# Side-chain substitutions in a minibinder for a Trichomonas vaginalis protein

The target is a ubiquitin-like protease family profile domain-containing protein from Trichomonas vaginalis.

Target sequence: MMNYKFVSPYVTQLFQRTPEENAIYLFEDFSFTKYDLIFFPISNLRTDHLCHWSLVVWCSGKKNRFLHFDSLKNRNIIPAKNFVQKIIHCLKIKSYSFKNMKGPIQDNTTDCGMYLMAIMDEIATTRKVSEEMKTKITPDYIKNFRTLLSQCIANYNTTLKGWECYREMLTN

Starting binder sequence: DRVLEQDVKDGGEADAEIAAFGLELLDSGETDRAVLERRAEEFIADMRRKFGDAAARKARKITSMVIDQINA

The two are predicted to dock like this:
Amino acid sequence: MMNYKFVSPYVTQLFQRTPEENAIYLFEDFSFTKYDLIFFPISNLRTDHLCHWSLVVWCSGKKNRFLHFDSLKNRNIIPAKNFVQKIIHCLKIKSYSFKNMKGPIQDNTTDCGMYLMAIMDEIATTRKVSEEMKTKITPDYIKNFRTLLSQCIANYNTTLKGWECYREMLTN
Amino acid sequence: DRVLEQDVKDGGEADAEIAAFGLELLDSGETDRAVLERRAEEFIADMRRKFGDAAARKARKITSMVIDQINA
């Protein structure tokens, strides 16, 4: 059984905007060793229409793997690398790698949040962090996913793993 | 509700609220330290009521950090 942690977008956003010497306070009482996969929604920190969200997944272990999924290809590769560098420096992680994954690609500029959530849901339900999801999470899949997500939020009763966390993290 | 209480046990809901408040301070445009500290004390008291002393201590630490960042 894998243990997952879904970090709030608010927490990652504040972490990204905080100088490195102080950023550790956001995670100082957080035991990262309890989790096999940690999901970090990250942003390019724009406040205009060019704002873009993507996902960093930390696969913990002897060698820590940081995997970046960006539905606009390389839009956030620099913010993602900076985020990972800050994490490894704050937590004094010595053995790590970074990979920009070939995941789902959106066909517009407005669905990055939906893609981010769909990628997290896919990893949580399949228990796999792989590029295979690229062929599954298509624009049509996202259209349907948006409908399903709206129904889950409206109904309160969710039997799908991970959905409850999404609601709480995104409505703050 | 029971869901909120479980999040309190995890500390995740409290962490999200603290971070949201920190972002709110950064985006507010306010630079007067006395005003910022007054807002922080109100927030810290609210966190203590909602989530307890541990959450309040973290809120104090994070808000102090953000206020120092604004005034740097």

All structures and binding outcomes here are computer predictions, not measurements.

## Lys58 to Trp

Binder Lys58, in helix 4, hydrogen-bonds to the backbone of target Leu26 and forms a salt bridge with target Asp29. Does Trp improve the fit?

No, predicted binding worsens. The ring lies against target Tyr25 and Leu26, and both polar links disappear. Its bulk may suit this site poorly.

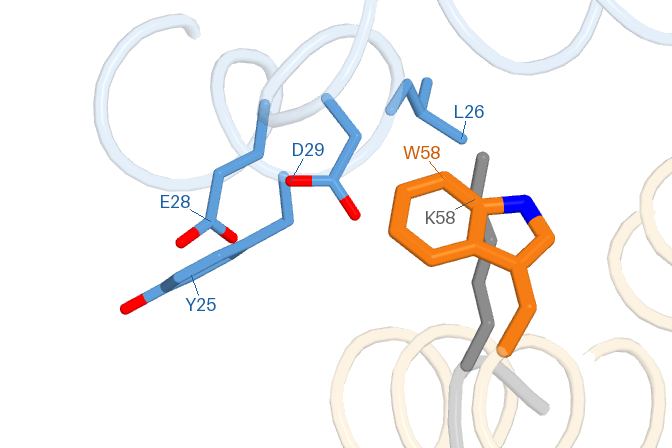
Lys58 to Trp near target Tyr25, Leu26, Glu28 and Asp29, with the old side chain gray, the new one orange and target residues blue. Only one of the repeated predictions is pictured each time, with dashes for its possible hydrogen bonds; the description keeps to bonds found in a majority of the models.

## Leu23 to Thr

Binder Leu23, in helix 2, rests against target Tyr10, Gln13, Leu14 and Arg17. How does Thr compare with the parent, the best design so far?

It is predicted to underperform by a wide margin. Thr only grazes target Leu14 and Arg17, and is probably too short and polar to cover this patch.

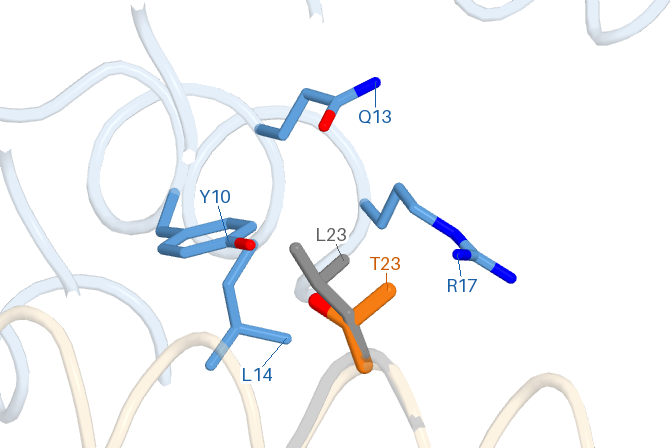
Leu23 to Thr beside target Tyr10, Gln13, Leu14 and Arg17.

## Ala20 to Glu

Binder Ala20, in helix 2, touches target Tyr10. Which binds more strongly, the Glu candidate or the parent?

Neither; they look equivalent in the model. Glu keeps the contact and adds a hydrogen bond to the tyrosine, which may only repay the cost of shedding water.

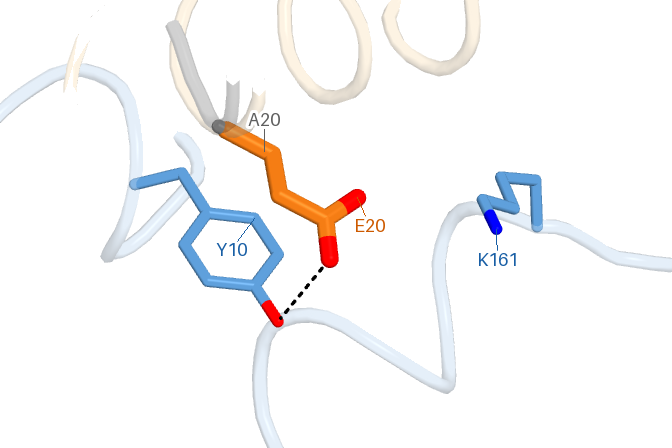
Ala20 to Glu near target Tyr10 and Lys161.

## Lys58 to His

Does His leave affinity intact when it replaces binder Lys58, the partner of target Leu26 and Asp29?

Yes, predicted affinity is about the same, and the parent stays. His contacts target Leu26 without either polar link. Those links therefore seem dispensable, pointing to size or shape as the trouble with Trp.

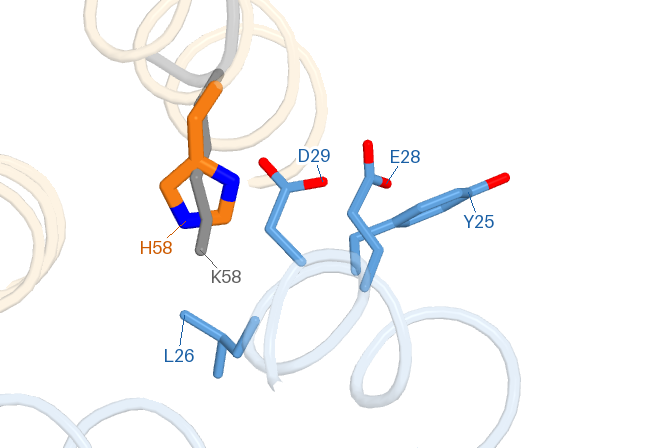
Lys58 to His near target Tyr25, Leu26, Glu28 and Asp29.

## Leu23 to Glu

Is binding preserved, improved or reduced when Glu replaces binder Leu23 against target Tyr10, Gln13, Leu14 and Arg17?

It is reduced in the model. Glu hydrogen-bonds to target Gln13 and pairs with Arg17, but leaves Tyr10, and the binder shifts position. Together with Thr, this suggests that polar groups cannot replace leucine's hydrophobic coverage.

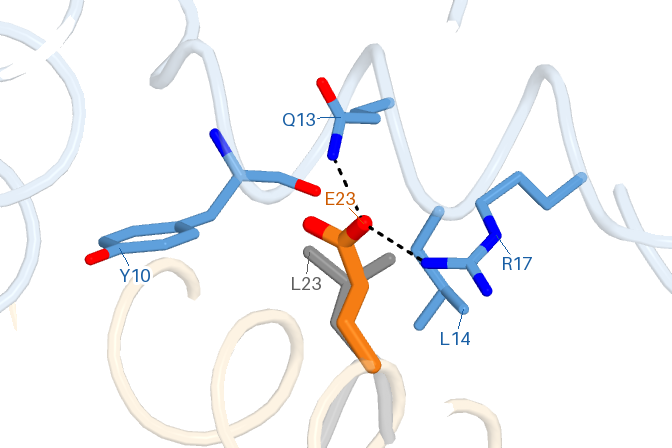
Leu23 to Glu beside target Tyr10, Gln13, Leu14 and Arg17.

## Ala16 to Tyr

Binder Ala16, in helix 2, only brushes target Ser8, Tyr10 and Val11. Does Tyr make the surfaces more complementary?

No, computed binding worsens. Tyr reaches target Tyr10, Lys161 and Gly162, but the site may be too cramped to hold a ring comfortably.

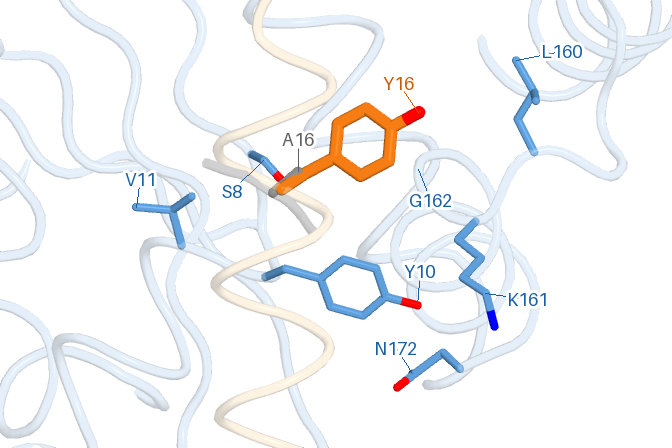
Ala16 to Tyr among target Ser8, Tyr10, Val11, Lys161 and Gly162.

## Ala16 to Ser

How does Ser fare in place of binder Ala16, with its faint contacts to target Ser8, Tyr10 and Val11?

It is predicted to outperform the parent and is carried forward. Its hydroxyl hydrogen-bonds to target Ser8, probably helping because it adds a polar link with little bulk. Elsewhere, binder Lys58 sits less closely against target Asp29.

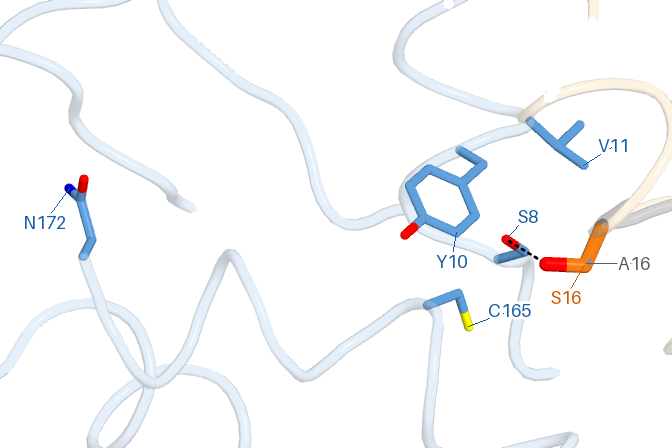
Ala16 to Ser near target Ser8, Tyr10 and Val11.

## Ala19 to Ile

Binder Ala19, in helix 2, nestles among target Tyr10, Val11 and Leu14. Which ranks higher, the Ile candidate or the parent?

The parent is predicted to bind far more strongly. The candidate has no reliable modelled placement, so its contacts cannot be read. A branched side chain may not fit where a methyl group does.

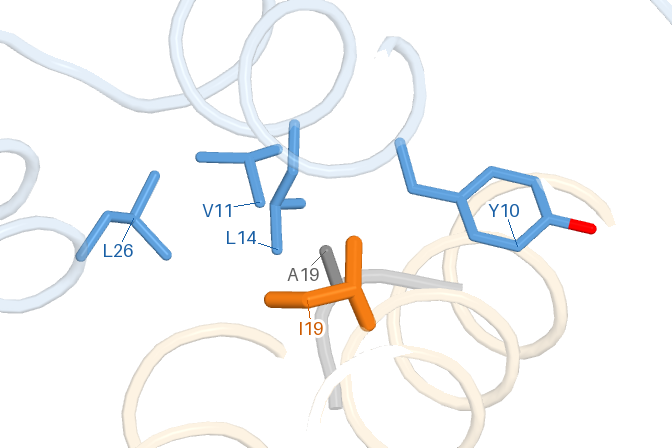
Ala19 to Ile near target Tyr10, Val11, Leu14 and Leu26.

## Gln6 to Arg

Binder Gln6, in helix 1, lies against target Phe6. Does Arg leave affinity unchanged?

No, predicted affinity rises, and this candidate becomes the parent. Arg holds no consistent contact with the target. Binder Lys58 settles back against target Asp29, while binder Leu4 leaves target Trp163. These contacts do not explain the gain.

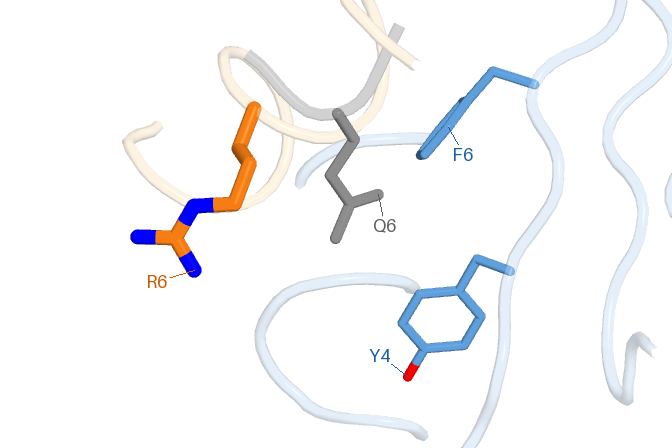
Gln6 to Arg near target Tyr4 and Phe6.

## Ala20 to Val

What happens to binding when Val replaces binder Ala20 beside target Tyr10?

Predicted binding is reduced. Val still touches the tyrosine, but the binder shifts. Since the longer Glu is tolerated, the likely problem is branching next to the backbone, which is awkward in a helix.

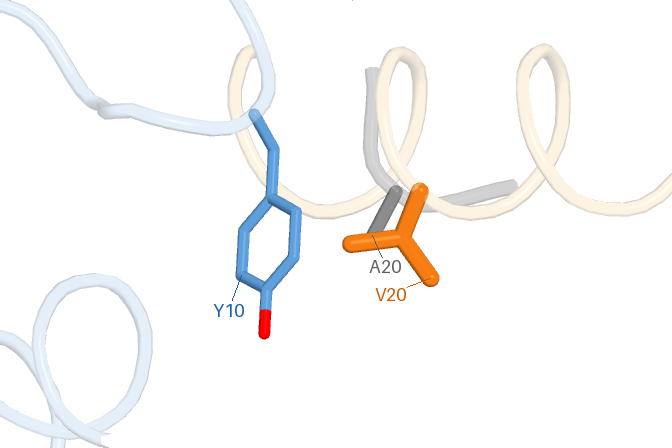
Ala20 to Val beside target Tyr10.

## Ile62 to Met

Binder Ile62, in helix 4, sits against target Tyr25 and Leu26. Does Met improve the fit?

No, modelled binding worsens sharply. Met touches target Leu14 instead, and binder Lys58 loses both polar links. Binder Asp15 gains contact with target Phe30 and binder Lys61 pairs with target Asp29, but these apparently cannot replace isoleucine's compact hydrophobic fit.

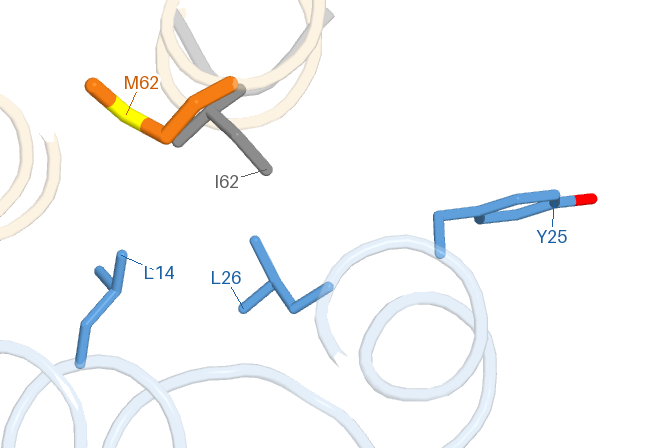
Ile62 to Met near target Leu14, Tyr25 and Leu26.

## Glu5 to Asp

Binder Glu5, in helix 1, touches and hydrogen-bonds to target Tyr156. How does the shorter Asp compare?

It probably matches the parent in predicted binding, and Glu stays. Asp keeps the hydrogen bond and also touches target Cys152, so either acid seems to serve.

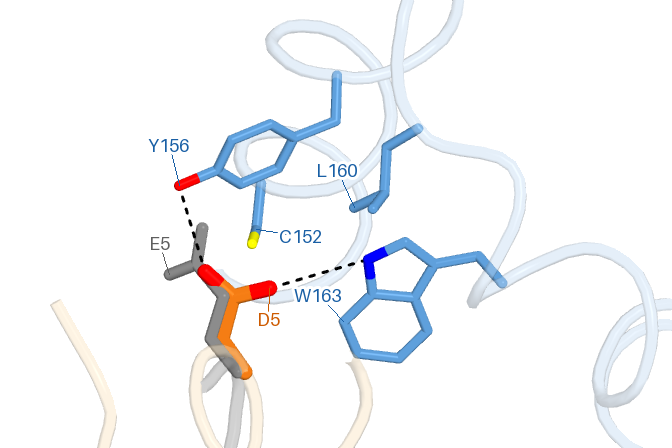
Glu5 to Asp near target Cys152, Tyr156 and Trp163.

## Lys61 to Ala

Binder Lys61, in helix 4, lies along target Tyr25 and forms a salt bridge with target Glu28. Which binds more strongly, the Ala candidate or the parent?

The parent does, according to the prediction. Ala makes no lasting target contact. The lysine's length, charge or both probably matter, since this substitution removes them together.

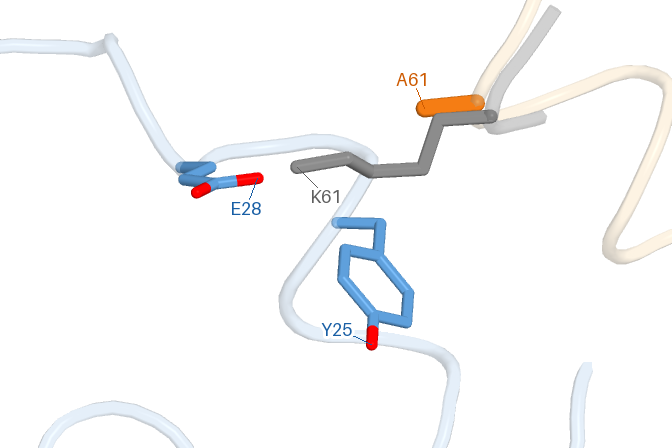
Lys61 to Ala near target Tyr25 and Glu28.

## Asp1 to Glu

Binder Asp1, at the chain's tip, only skims target Asp121 and Leu148. Does Glu leave affinity intact?

Yes, computed affinity holds, and the parent is retained. Glu merely grazes target Cys152, so neither acid appears to contribute much.

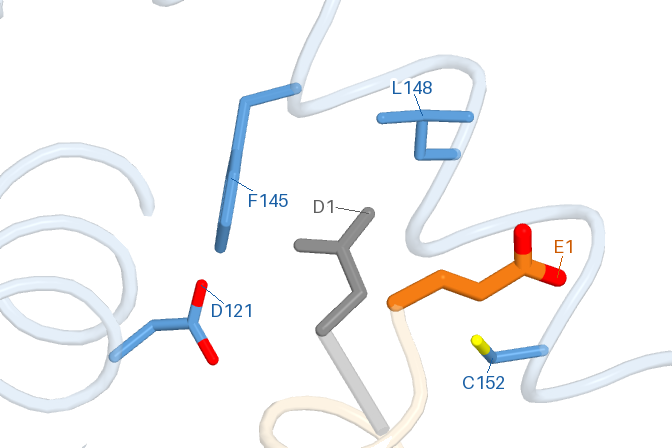
Asp1 to Glu near target Asp121, Leu148 and Cys152.

## Asp7 to Phe

Binder Asp7, in helix 1, contacts target Phe6. Is binding preserved, improved or reduced with Phe?

Predicted binding is greatly improved, and this candidate becomes the parent. The ring sits among target Phe6, Met117, Met120, Asp121, Trp163 and Tyr166. It likely fills a largely hydrophobic pocket while removing a negative charge near Asp121. Binder Arg6 now also touches target Tyr4 and Phe6, hydrogen-bonding to the Tyr4 backbone.

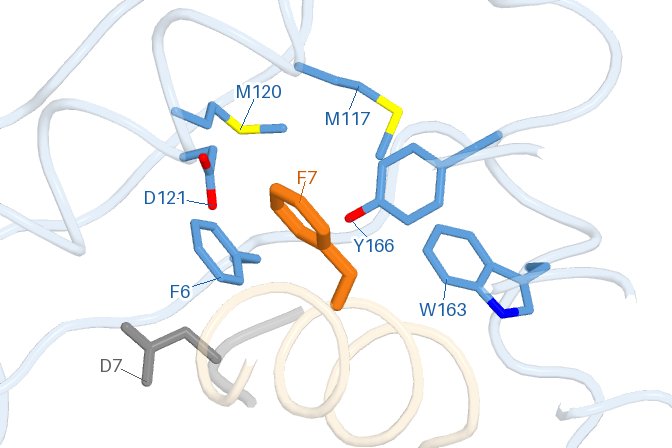
Asp7 to Phe among target Phe6, Met117, Met120, Asp121, Trp163 and Tyr166, with the old binder overlaid on the new pose.

## Ala19 to Tyr

Does Tyr improve on binder Ala19's fit against target Tyr10, Val11 and Leu14?

No, predicted binding is far worse. Tyr keeps those neighbors and hydrogen-bonds to the backbone of target Leu26. However, binder Glu5 loses its hydrogen bond to target Tyr156, binder Phe7 leaves target Tyr166, and binder Glu13 loses its salt bridge with target Lys5. As Ile also suggests, extra bulk here probably unseats the binder.

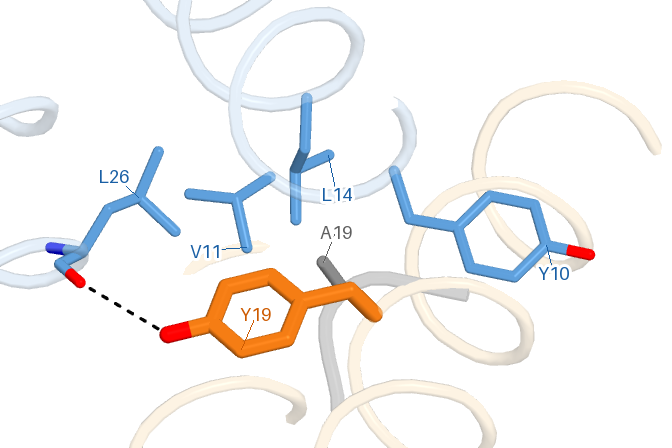
Ala19 to Tyr near target Tyr10, Val11, Leu14 and Leu26.

## Which design comes out best?

The best design combines Ala16 to Ser, Gln6 to Arg and Asp7 to Phe. It is predicted to bind far better than the start, with a confidently modelled interface.

Final binder sequence: DRVLERFVKDGGEADSEIAAFGLELLDSGETDRAVLERRAEEFIADMRRKFGDAAARKARKITSMVIDQINA

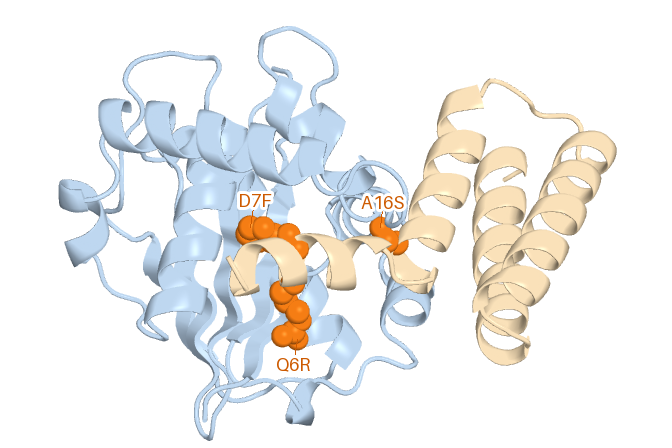
The final complex, with the target pale blue, the binder pale orange and substituted side chains as orange spheres.

## What does this target want from a binder?

In helix 1, the predictions favor an aromatic ring at binder position 7, in the pocket around target Met117, Met120 and Trp163. They prefer Arg to Gln at 6 and accept either acid at 5.

In helix 2, they favor a small hydrogen-bonding Ser at 16, a tiny Ala at 19 and a hydrophobic Leu at 23, facing the target stretch from Ser8 to Arg17. In helix 4, they favor Ile at 62 and a long, positive Lys at 61, against target Tyr25, Leu26 and Glu28.

They disfavor bulk at 16 and 19, Val at 20, polar replacements at 23, Trp at 58, Ala at 61 and Met at 62. Added contacts alone do not ensure better predicted binding, especially when the binder is displaced in making them.